Substitutions in a minibinder against an archaeal Lrp/AsnC regulator

The target was an Lrp/AsnC family transcriptional regulator from Euryarchaeota.

Target sequence: MADELDLKILRELQKNSRIPFRDLAKMFNVSAQTISDRVNKMVKNGIIRKFTIDCDLTKLGYSLTFFVQVDTEISRLKKVANEMEKYSELYSIHIATGEHDIIGIGVAKDTDHLYEIIENKISQIEGAEKTITFVSLKKIKDVEKISVVTK

Starting binder sequence: GSEEEKRRILEKGADVMAEEYKKGKGLEYPGKNKKLYRDTLKLIEFFLRAYRGEEVRETLSKEDKEIIKERMKEVFKNYPDVFDVLLEELN

Backbone model:
């Protein structure tokens, strides 16, 4: 389990994953070897799954963030979800409780691209019946999930 | 300033857009009308780009400008201040 020092390390890495371990060691009044051991342990046990980058997709030409809800035939739920997984434009897909069976979150370059995703991809999946699209108007908060733990 | 007033009106426009589509349905596909679905998305995209301060008028075809204008008439019929700001951005 991550202890208080581990959470402090995670908080700083969340802000800047390129921070030198010697700076973390100084910050938390421990040895650099202690920091290294804690980070390596968190990687080995899967608390840290990978180091990656956070990009602004609007600046990369993806102007629309959208949510799609998909109703499926009862027997086709997993098949439809697995087919949706293949589309890189959908970066989060959930089988969820509630009125609709599958919730996807994605990005599109523009309206024509979004329409193509809905009409030519999602709606063509055998077992996908009705879809409902929501477009994000204002992004109020979009932080890494670890913020729930690190504050 | 006139920039502050424009920003205030665009914030009002965002509220109007959210309320128009708030009734729990979003944009249903295939729904009643595939054209209406597609045209509404064009309005939403135009609004988002204008709200972000992006220059949009030179990237839109004449056909798209007419589609967006017609959807604006319906969505903002009771909000002439929002309509006028968006029309200026469209032209």
């Amino acid at each position: 389990m991550a202890d208080e020092l581990d959470l402090k390390i995670l908080r700083e890495l969340q802000k800047n994953s390129r921070i030198p371990f010697r700076d973390l060691a100084k910050m938390f009044n421990v040895s650099a070897q202690t920091i290294s051991d804690r980070v390596n342990k968190m990687v080995k046990n899967g608390i840290i799954r990978k180091f990656t980058i956070d990009c602004d997709l609007t600046k990369l030409g993806y102007s629309l963030t959208f949510f799609v809800q998909v109703d499926t035939e009862i027997s086709r739920l997993k098949k439809v979800a697995n087919e949706m997984e293949k589309y890189s434009e959908l970066y989060s897909i959930h089988i969820a409780t509630g009125e609709h069976d599958i919730i996807g979150i994605g990005v599109a370059k523009d309206t024509d691209h979004l329409y193509e995703i809905i009409e030519n991809k999602i709606s063509q999946i055998e077992g996908a019946e009705k879809t409902i699209t929501f477009v994000s108007l204002k992004k109020i908060k979009d932080v890494e999930k670890i913020s729930v733990v690190t504050k | 300033g006139s920039e502050e007033e424009k920003r205030r009106i665009l914030e009002k426009g965002a509220d109007v857009m959210a309320e128009e589509y708030k009734k729990g349905k979003g944009l249903e596909y295939p729904g009643k009308n595939k054209k209406l679905y597609r045209d509404t998305l064009k309005l939403i995209e135009f609004f988002l780009r204008a709200y972000r301060g992006e220059e949009v008028r030179e990237t839109l075809s004449k056909e798209d400008k007419e589609i967006i204008k017609e959807r604006m008439k319906e969505v903002f019929k009771n909000y002439p201040d929002v309509f006028d700001v968006l029309l200026e951005e469209l032209n």

All structures and binding outcomes here were predicted by computation, and none was measured in an assay.

Mutant 1. The substitutions p.Tyr29His and p.Arg38Gln were predicted to weaken binding relative to the starting binder, which remained the template (the best design so far). The binder's loop residue Tyr29 had rested against target Tyr115, Ile118, Glu119 and Ser123 and shared a backbone hydrogen bond with Thr131. Arg38, on the binder's second helix, had also touched target Tyr115. The mutant could not be placed reliably on the target, so the fate of these contacts was unknown.

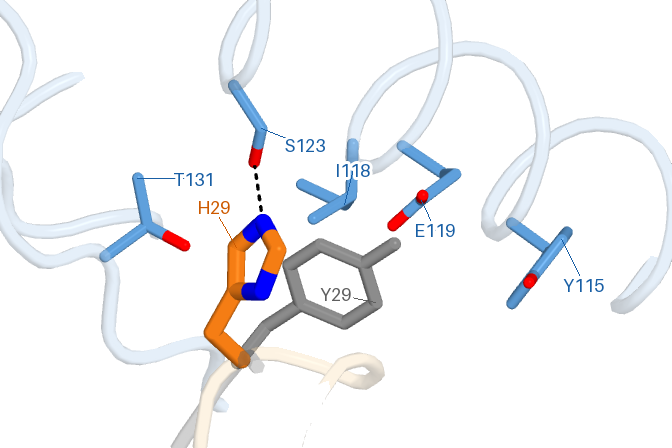
The site of p.Tyr29His, with the old side chain gray, the new one orange, and target Tyr115, Ile118, Glu119, Ser123 and Thr131 blue. These views use one predicted model apiece and draw its polar contacts as dashes; the text counts only contacts that most of the models share.

Mutant 2. With p.Leu27Gln and p.Arg52Phe, predicted binding was reduced. In the template, loop residue Leu27 lay against target Thr133 and paired with its backbone, while Arg52 on helix 2 hydrogen-bonded to the backbone of target Ser63. A phenylalanine side chain cannot donate that bond, and glutamine is more polar than leucine. Either might have mattered, but the modelled complex was too uncertain to tell.

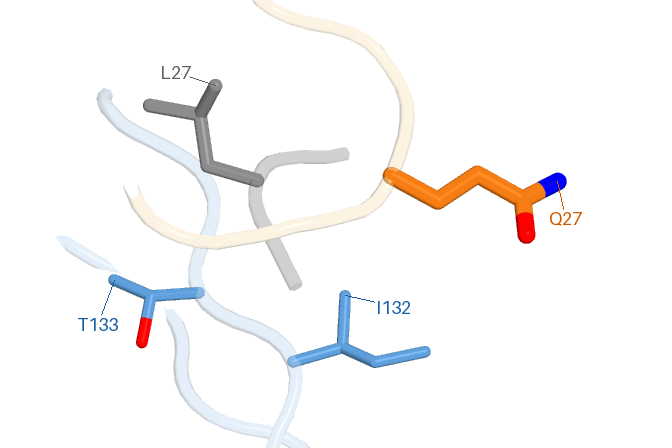
Binder substitution p.Leu27Gln beside target Ile132 and Thr133.

Mutant 3. The pair p.Tyr29Asp and p.Leu48Ile was strongly favored by the calculation and became the template. Binder Asp29 gave up the tyrosine's contacts with the target helix around Ile118. It settled against Lys130 on a target strand, hydrogen-bonding to the Thr131 backbone and keeping the main-chain pairing there. Binder Pro30 now reached target Tyr115 and Ile118, although binder Glu28 lost its salt bridge to target Lys130. On helix 2, Ile48 touched target Leu137 as leucine had, and nearby binder Ala14 gained contact with target Lys138. The benefit could have come from the loop, the helix or both.

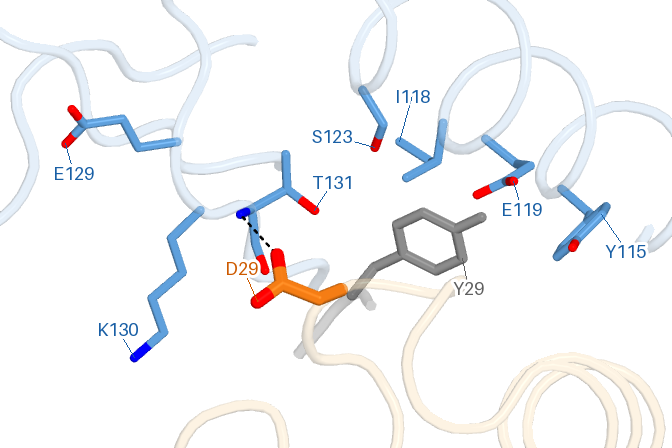
Binder substitution p.Tyr29Asp among target Tyr115, Ile118, Lys130 and Thr131.

Mutant 4. Combining p.Leu27Tyr, p.Asp29Tyr and p.Arg38Val had a large negative predicted effect. Binder Tyr29 returned to the target helix and hydrogen-bonded to its Glu119, while binder Pro30 lost its contacts there. Binder position 27 no longer paired with the backbone of target Thr133. Binder Val38 still touched target Tyr115 but could not replace the salt bridge that Arg38 made to target Asp112 in this template. These losses plausibly outweighed the recovered aromatic packing.

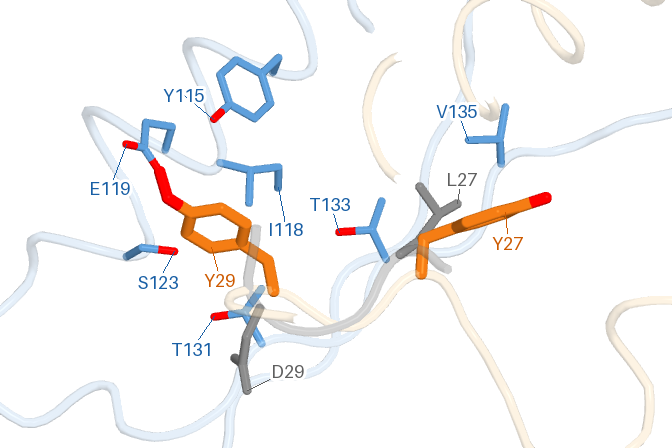
Binder substitutions p.Asp29Tyr and p.Leu27Tyr with target Tyr115, Glu119, Thr131 and Thr133.

Mutant 5. Together, p.Arg38Ala and p.Tyr51Gln were predicted to impair binding severely. Both sat on binder helix 2. Alanine was too short to keep the arginine's salt bridge with target Asp112 or its contact with Tyr115, and glutamine only grazed target Lys138, where the tyrosine ring had packed. Binder Ala14 and Lys42 also lost contacts, suggesting that the interface had thinned in two separate places.

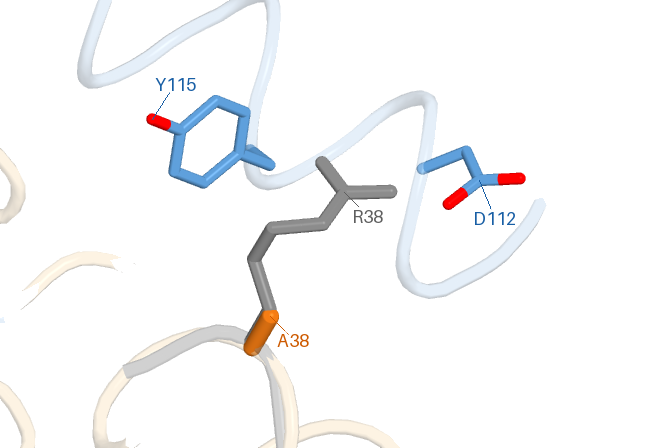
Binder substitution p.Arg38Ala opposite target Asp112 and Tyr115.

Mutant 6. For p.Glu11Val with p.Phe47Ala, predicted binding was greatly reduced, and no dependable complex emerged. Valine removed the charge behind the salt bridge from Glu11, on binder helix 1, to target Lys138. Binder Phe47 had only brushed target Leu137, so any cost of losing its ring may have involved the binder's own packing.

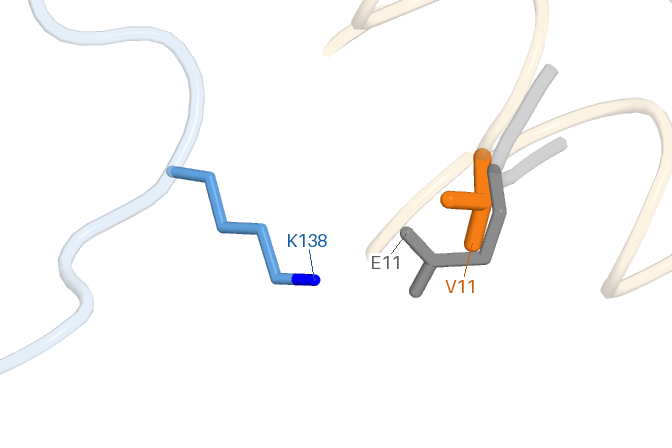
Binder substitution p.Glu11Val near target Lys138.

Mutant 7. The substitutions p.Glu45Thr and p.Phe47Tyr were heavily disfavored by the calculation. From binder helix 2, Glu45 had touched target Leu64 and Asp110 and hydrogen-bonded to both the backbone and side chain of Thr111. The shorter threonine kept only the Leu64 contact and the side-chain bond, and binder Leu41 also lost its hydrogen bond to target Thr111. Binder Tyr47 remained marginal to the interface, making the disturbed hydrogen bonding the likelier explanation, though it was not tested separately.

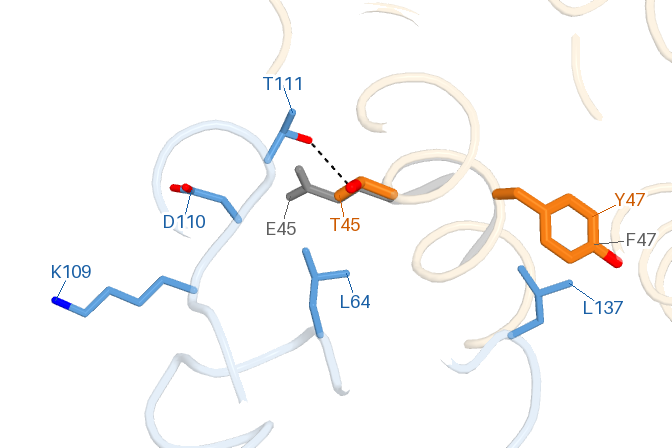
Binder substitutions p.Glu45Thr and p.Phe47Tyr with target Leu64, Asp110, Thr111 and Leu137.

Mutant 8. Introducing p.Lys22Arg and p.Ile48Leu was predicted to weaken binding sharply. Lys22, on binder helix 1, had made no consistent target contact, whereas binder Ile48 had rested on target Leu137. The mutant had no reliable binding arrangement. A preference for the β-branched isoleucine would agree with mutant 3, but the starting binder had formed a modelled interface with Leu48, and the contacts did not explain so large a drop.

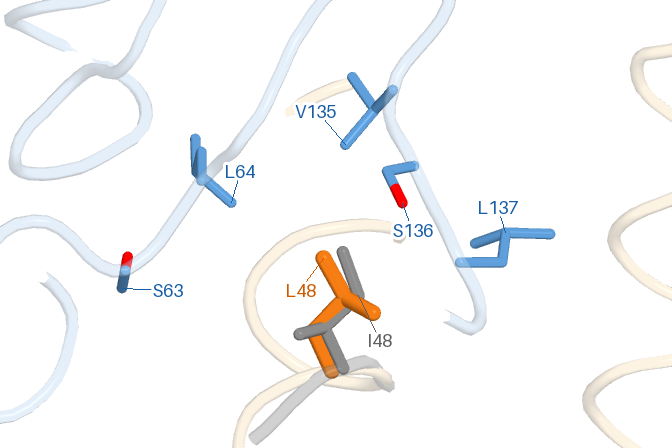
Binder substitution p.Ile48Leu near target Leu64, Val135 and Leu137.

Mutant 9. The predicted effect of p.Tyr37Leu and p.Arg49Gln was strongly negative. On binder helix 2, Leu37 touched target Tyr115 and Ile118 but lacked the hydroxyl needed for the tyrosine's hydrogen bond to target Thr133. Binder Gln49 lost the arginine's bond to target Ser63 and found no lasting partner. The binder's loop also gave up a hydrogen bond to target Thr131. The added hydrophobic contact apparently did not compensate.

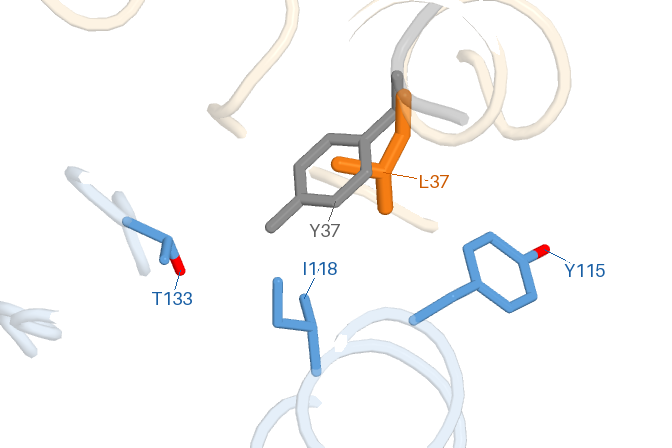
Binder substitution p.Tyr37Leu beside target Tyr115, Ile118 and Thr133.

Mutant 10. With p.Leu41Arg and p.Arg49Val, predicted binding was again much reduced, leaving mutant 3 as the template. Binder Leu41 had nestled against target Thr111, Leu114 and Tyr115, a largely nonpolar site that probably suited a long, charged side chain poorly. Valine also could not reproduce the hydrogen bond from binder Arg49 to target Ser63. Both explanations remained inferences, since the mutant's placement was uncertain.

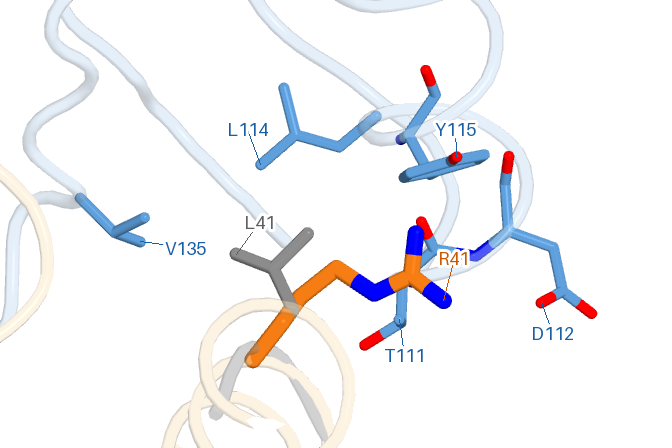
Binder substitution p.Leu41Arg, laid onto the template's pose, with target Thr111, Asp112, Leu114, Tyr115 and Val135.

Mutant 11. The pair p.Arg38Tyr and p.Glu55Asp was predicted to improve binding, and both were carried forward. Binder Tyr38 replaced the salt bridge to target Asp112 with a hydrogen bond and spread across target Thr111, Asp112 and Tyr115. Unlike valine or alanine, it offered a broad surface while retaining a polar link, which may have outweighed binder Pro30 losing contact with target Tyr115. Binder loop position 55 had no persistent target contact before or after, so the tyrosine was the more plausible contributor, though it was not tested alone.

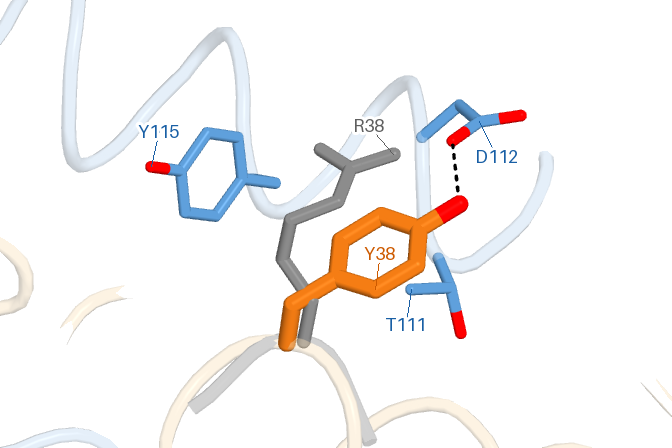
Binder substitution p.Arg38Tyr against target Thr111, Asp112 and Tyr115.

Mutant 12. Adding p.Lys23Tyr and p.Pro30Leu was disfavored by the calculation. Position 23 on binder helix 1 went from skimming target Ile132 and Phe134 to having no regular contact. Binder Leu30 touched target Ile118 and Glu119 as proline had, but neighboring binder Asp29 lost its contact with target Lys130 and a hydrogen bond to Thr131. Proline's rigid ring may have helped hold the aspartate in place.

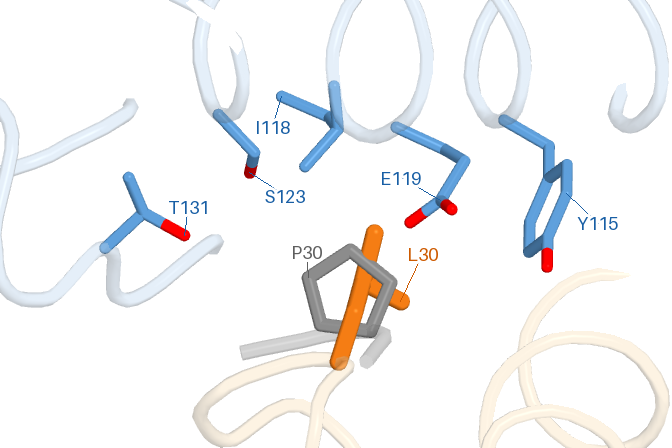
Binder substitution p.Pro30Leu near target Tyr115, Ile118, Glu119 and Thr131.

Mutant 13. For p.Ala14Ile, p.Asp29Trp and p.Gly31Pro, the predicted effect was positive, and this mutant became the template. Binder Trp29 covered target Tyr115, Ile118, Glu119 and Ser123, hydrogen-bonded to Ser123 and retained the backbone pairing with Thr131. On binder helix 1, Ile14 reached target Leu137, where alanine had touched Lys138. Binder Pro31 had no consistent target contact but may have stiffened the loop. Binder Tyr51 gained a hydrogen bond to target Lys138, while binder Pro30 lost its packing and binder Tyr37 its bond to target Thr133. Tyrosine had covered the same patch as tryptophan in the disfavored mutant 4, so ring shape or the accompanying substitutions probably mattered.

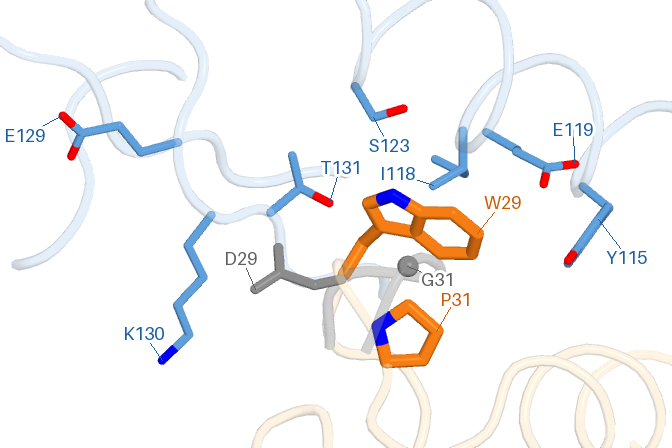
Binder substitutions p.Asp29Trp and p.Gly31Pro with target Tyr115, Ile118, Glu119, Ser123 and Thr131.

Mutant 14. After p.Gly24Gln and p.Glu28Gln, predicted binding was essentially unchanged, and the template was kept. Both binder loop positions had only skimmed the target around Ile132, and neither glutamine found a firm partner. The hydrogen bond from binder Trp29 to target Ser123 disappeared without an evident cost.

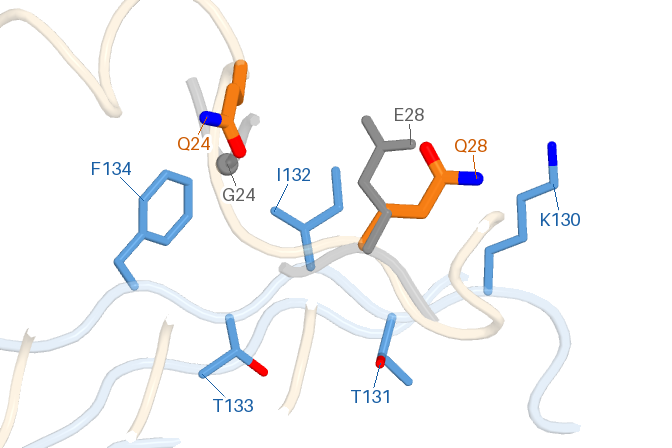
Binder substitutions p.Glu28Gln and p.Gly24Gln along target Lys130 through Phe134.

Mutant 15. The combination of p.Lys25Gly and p.Leu41Ile was predicted to strengthen binding and was retained. Binder Ile41 kept the backbone hydrogen bond to target Thr111 and the packing against Thr111 and Leu114, but no longer reached Tyr115. Binder loop position 25 had no stable target contact either way. Nearby, binder Glu28 regained its salt bridge to target Lys130, perhaps because glycine let the loop adjust, while binder Trp29 lost its bond to target Ser123. The two substitutions' contributions could not be separated.

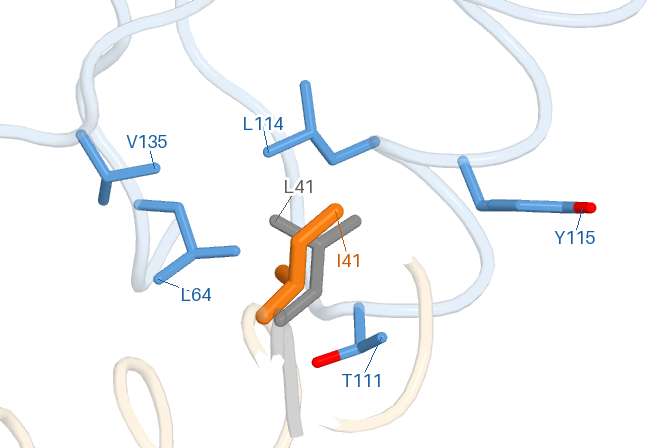
Binder substitution p.Leu41Ile among target Leu64, Thr111, Leu114, Tyr115 and Val135.

Mutant 15 was the best design overall, with a confidently modelled interface and predicted binding greatly improved over the start. Relative to the starting binder, it carried p.Ala14Ile, p.Lys25Gly, p.Tyr29Trp, p.Gly31Pro, p.Arg38Tyr, p.Leu41Ile, p.Leu48Ile and p.Glu55Asp.

Final binder sequence: GSEEEKRRILEKGIDVMAEEYKKGGGLEWPPKNKKLYYDTIKLIEFFIRAYRGEDVRETLSKEDKEIIKERMKEVFKNYPDVFDVLLEELN

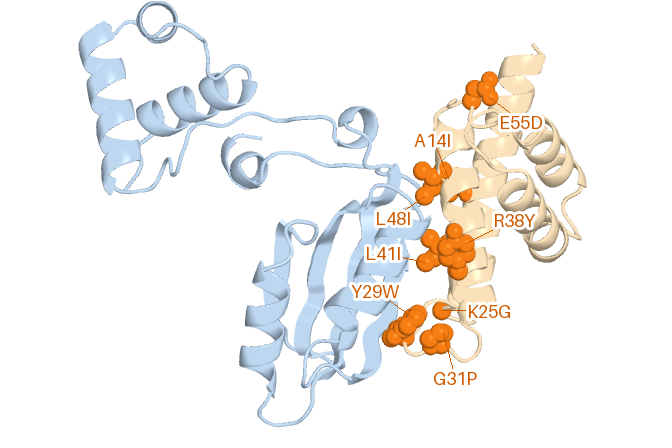
The whole final complex, with the target pale blue, the binder pale orange and the side chains that differ from the start as orange spheres.

Against this target, the predictions favored an aliphatic stripe along binder helix 2: Ile41 on target Thr111 and Leu114, Ile44 on target Val135, and Ile48 on target Leu137, supported by Ile14 and Met17 from helix 1. Around it they favored side chains with reach and polar ends: binder Tyr38 for target Asp112, Glu45 for target Thr111, Arg49 and Arg52 for target Ser63, and Glu11 and Tyr51 for target Lys138. The preferred binder loop paired its backbone at positions 27 and 29 with target Thr133 and Thr131. Position 29 could use aspartate against the strand or, as in the best design, tryptophan against the helix.

The calculations disfavored mutants with a charge at binder position 41, small aliphatic residues at 38, shorter side chains at 37, 45 or 49, a replacement for Leu27 or Pro30, or a lost partner for target Lys138. Because every mutant combined substitutions, these preferences were better supported for the combinations than for any single residue.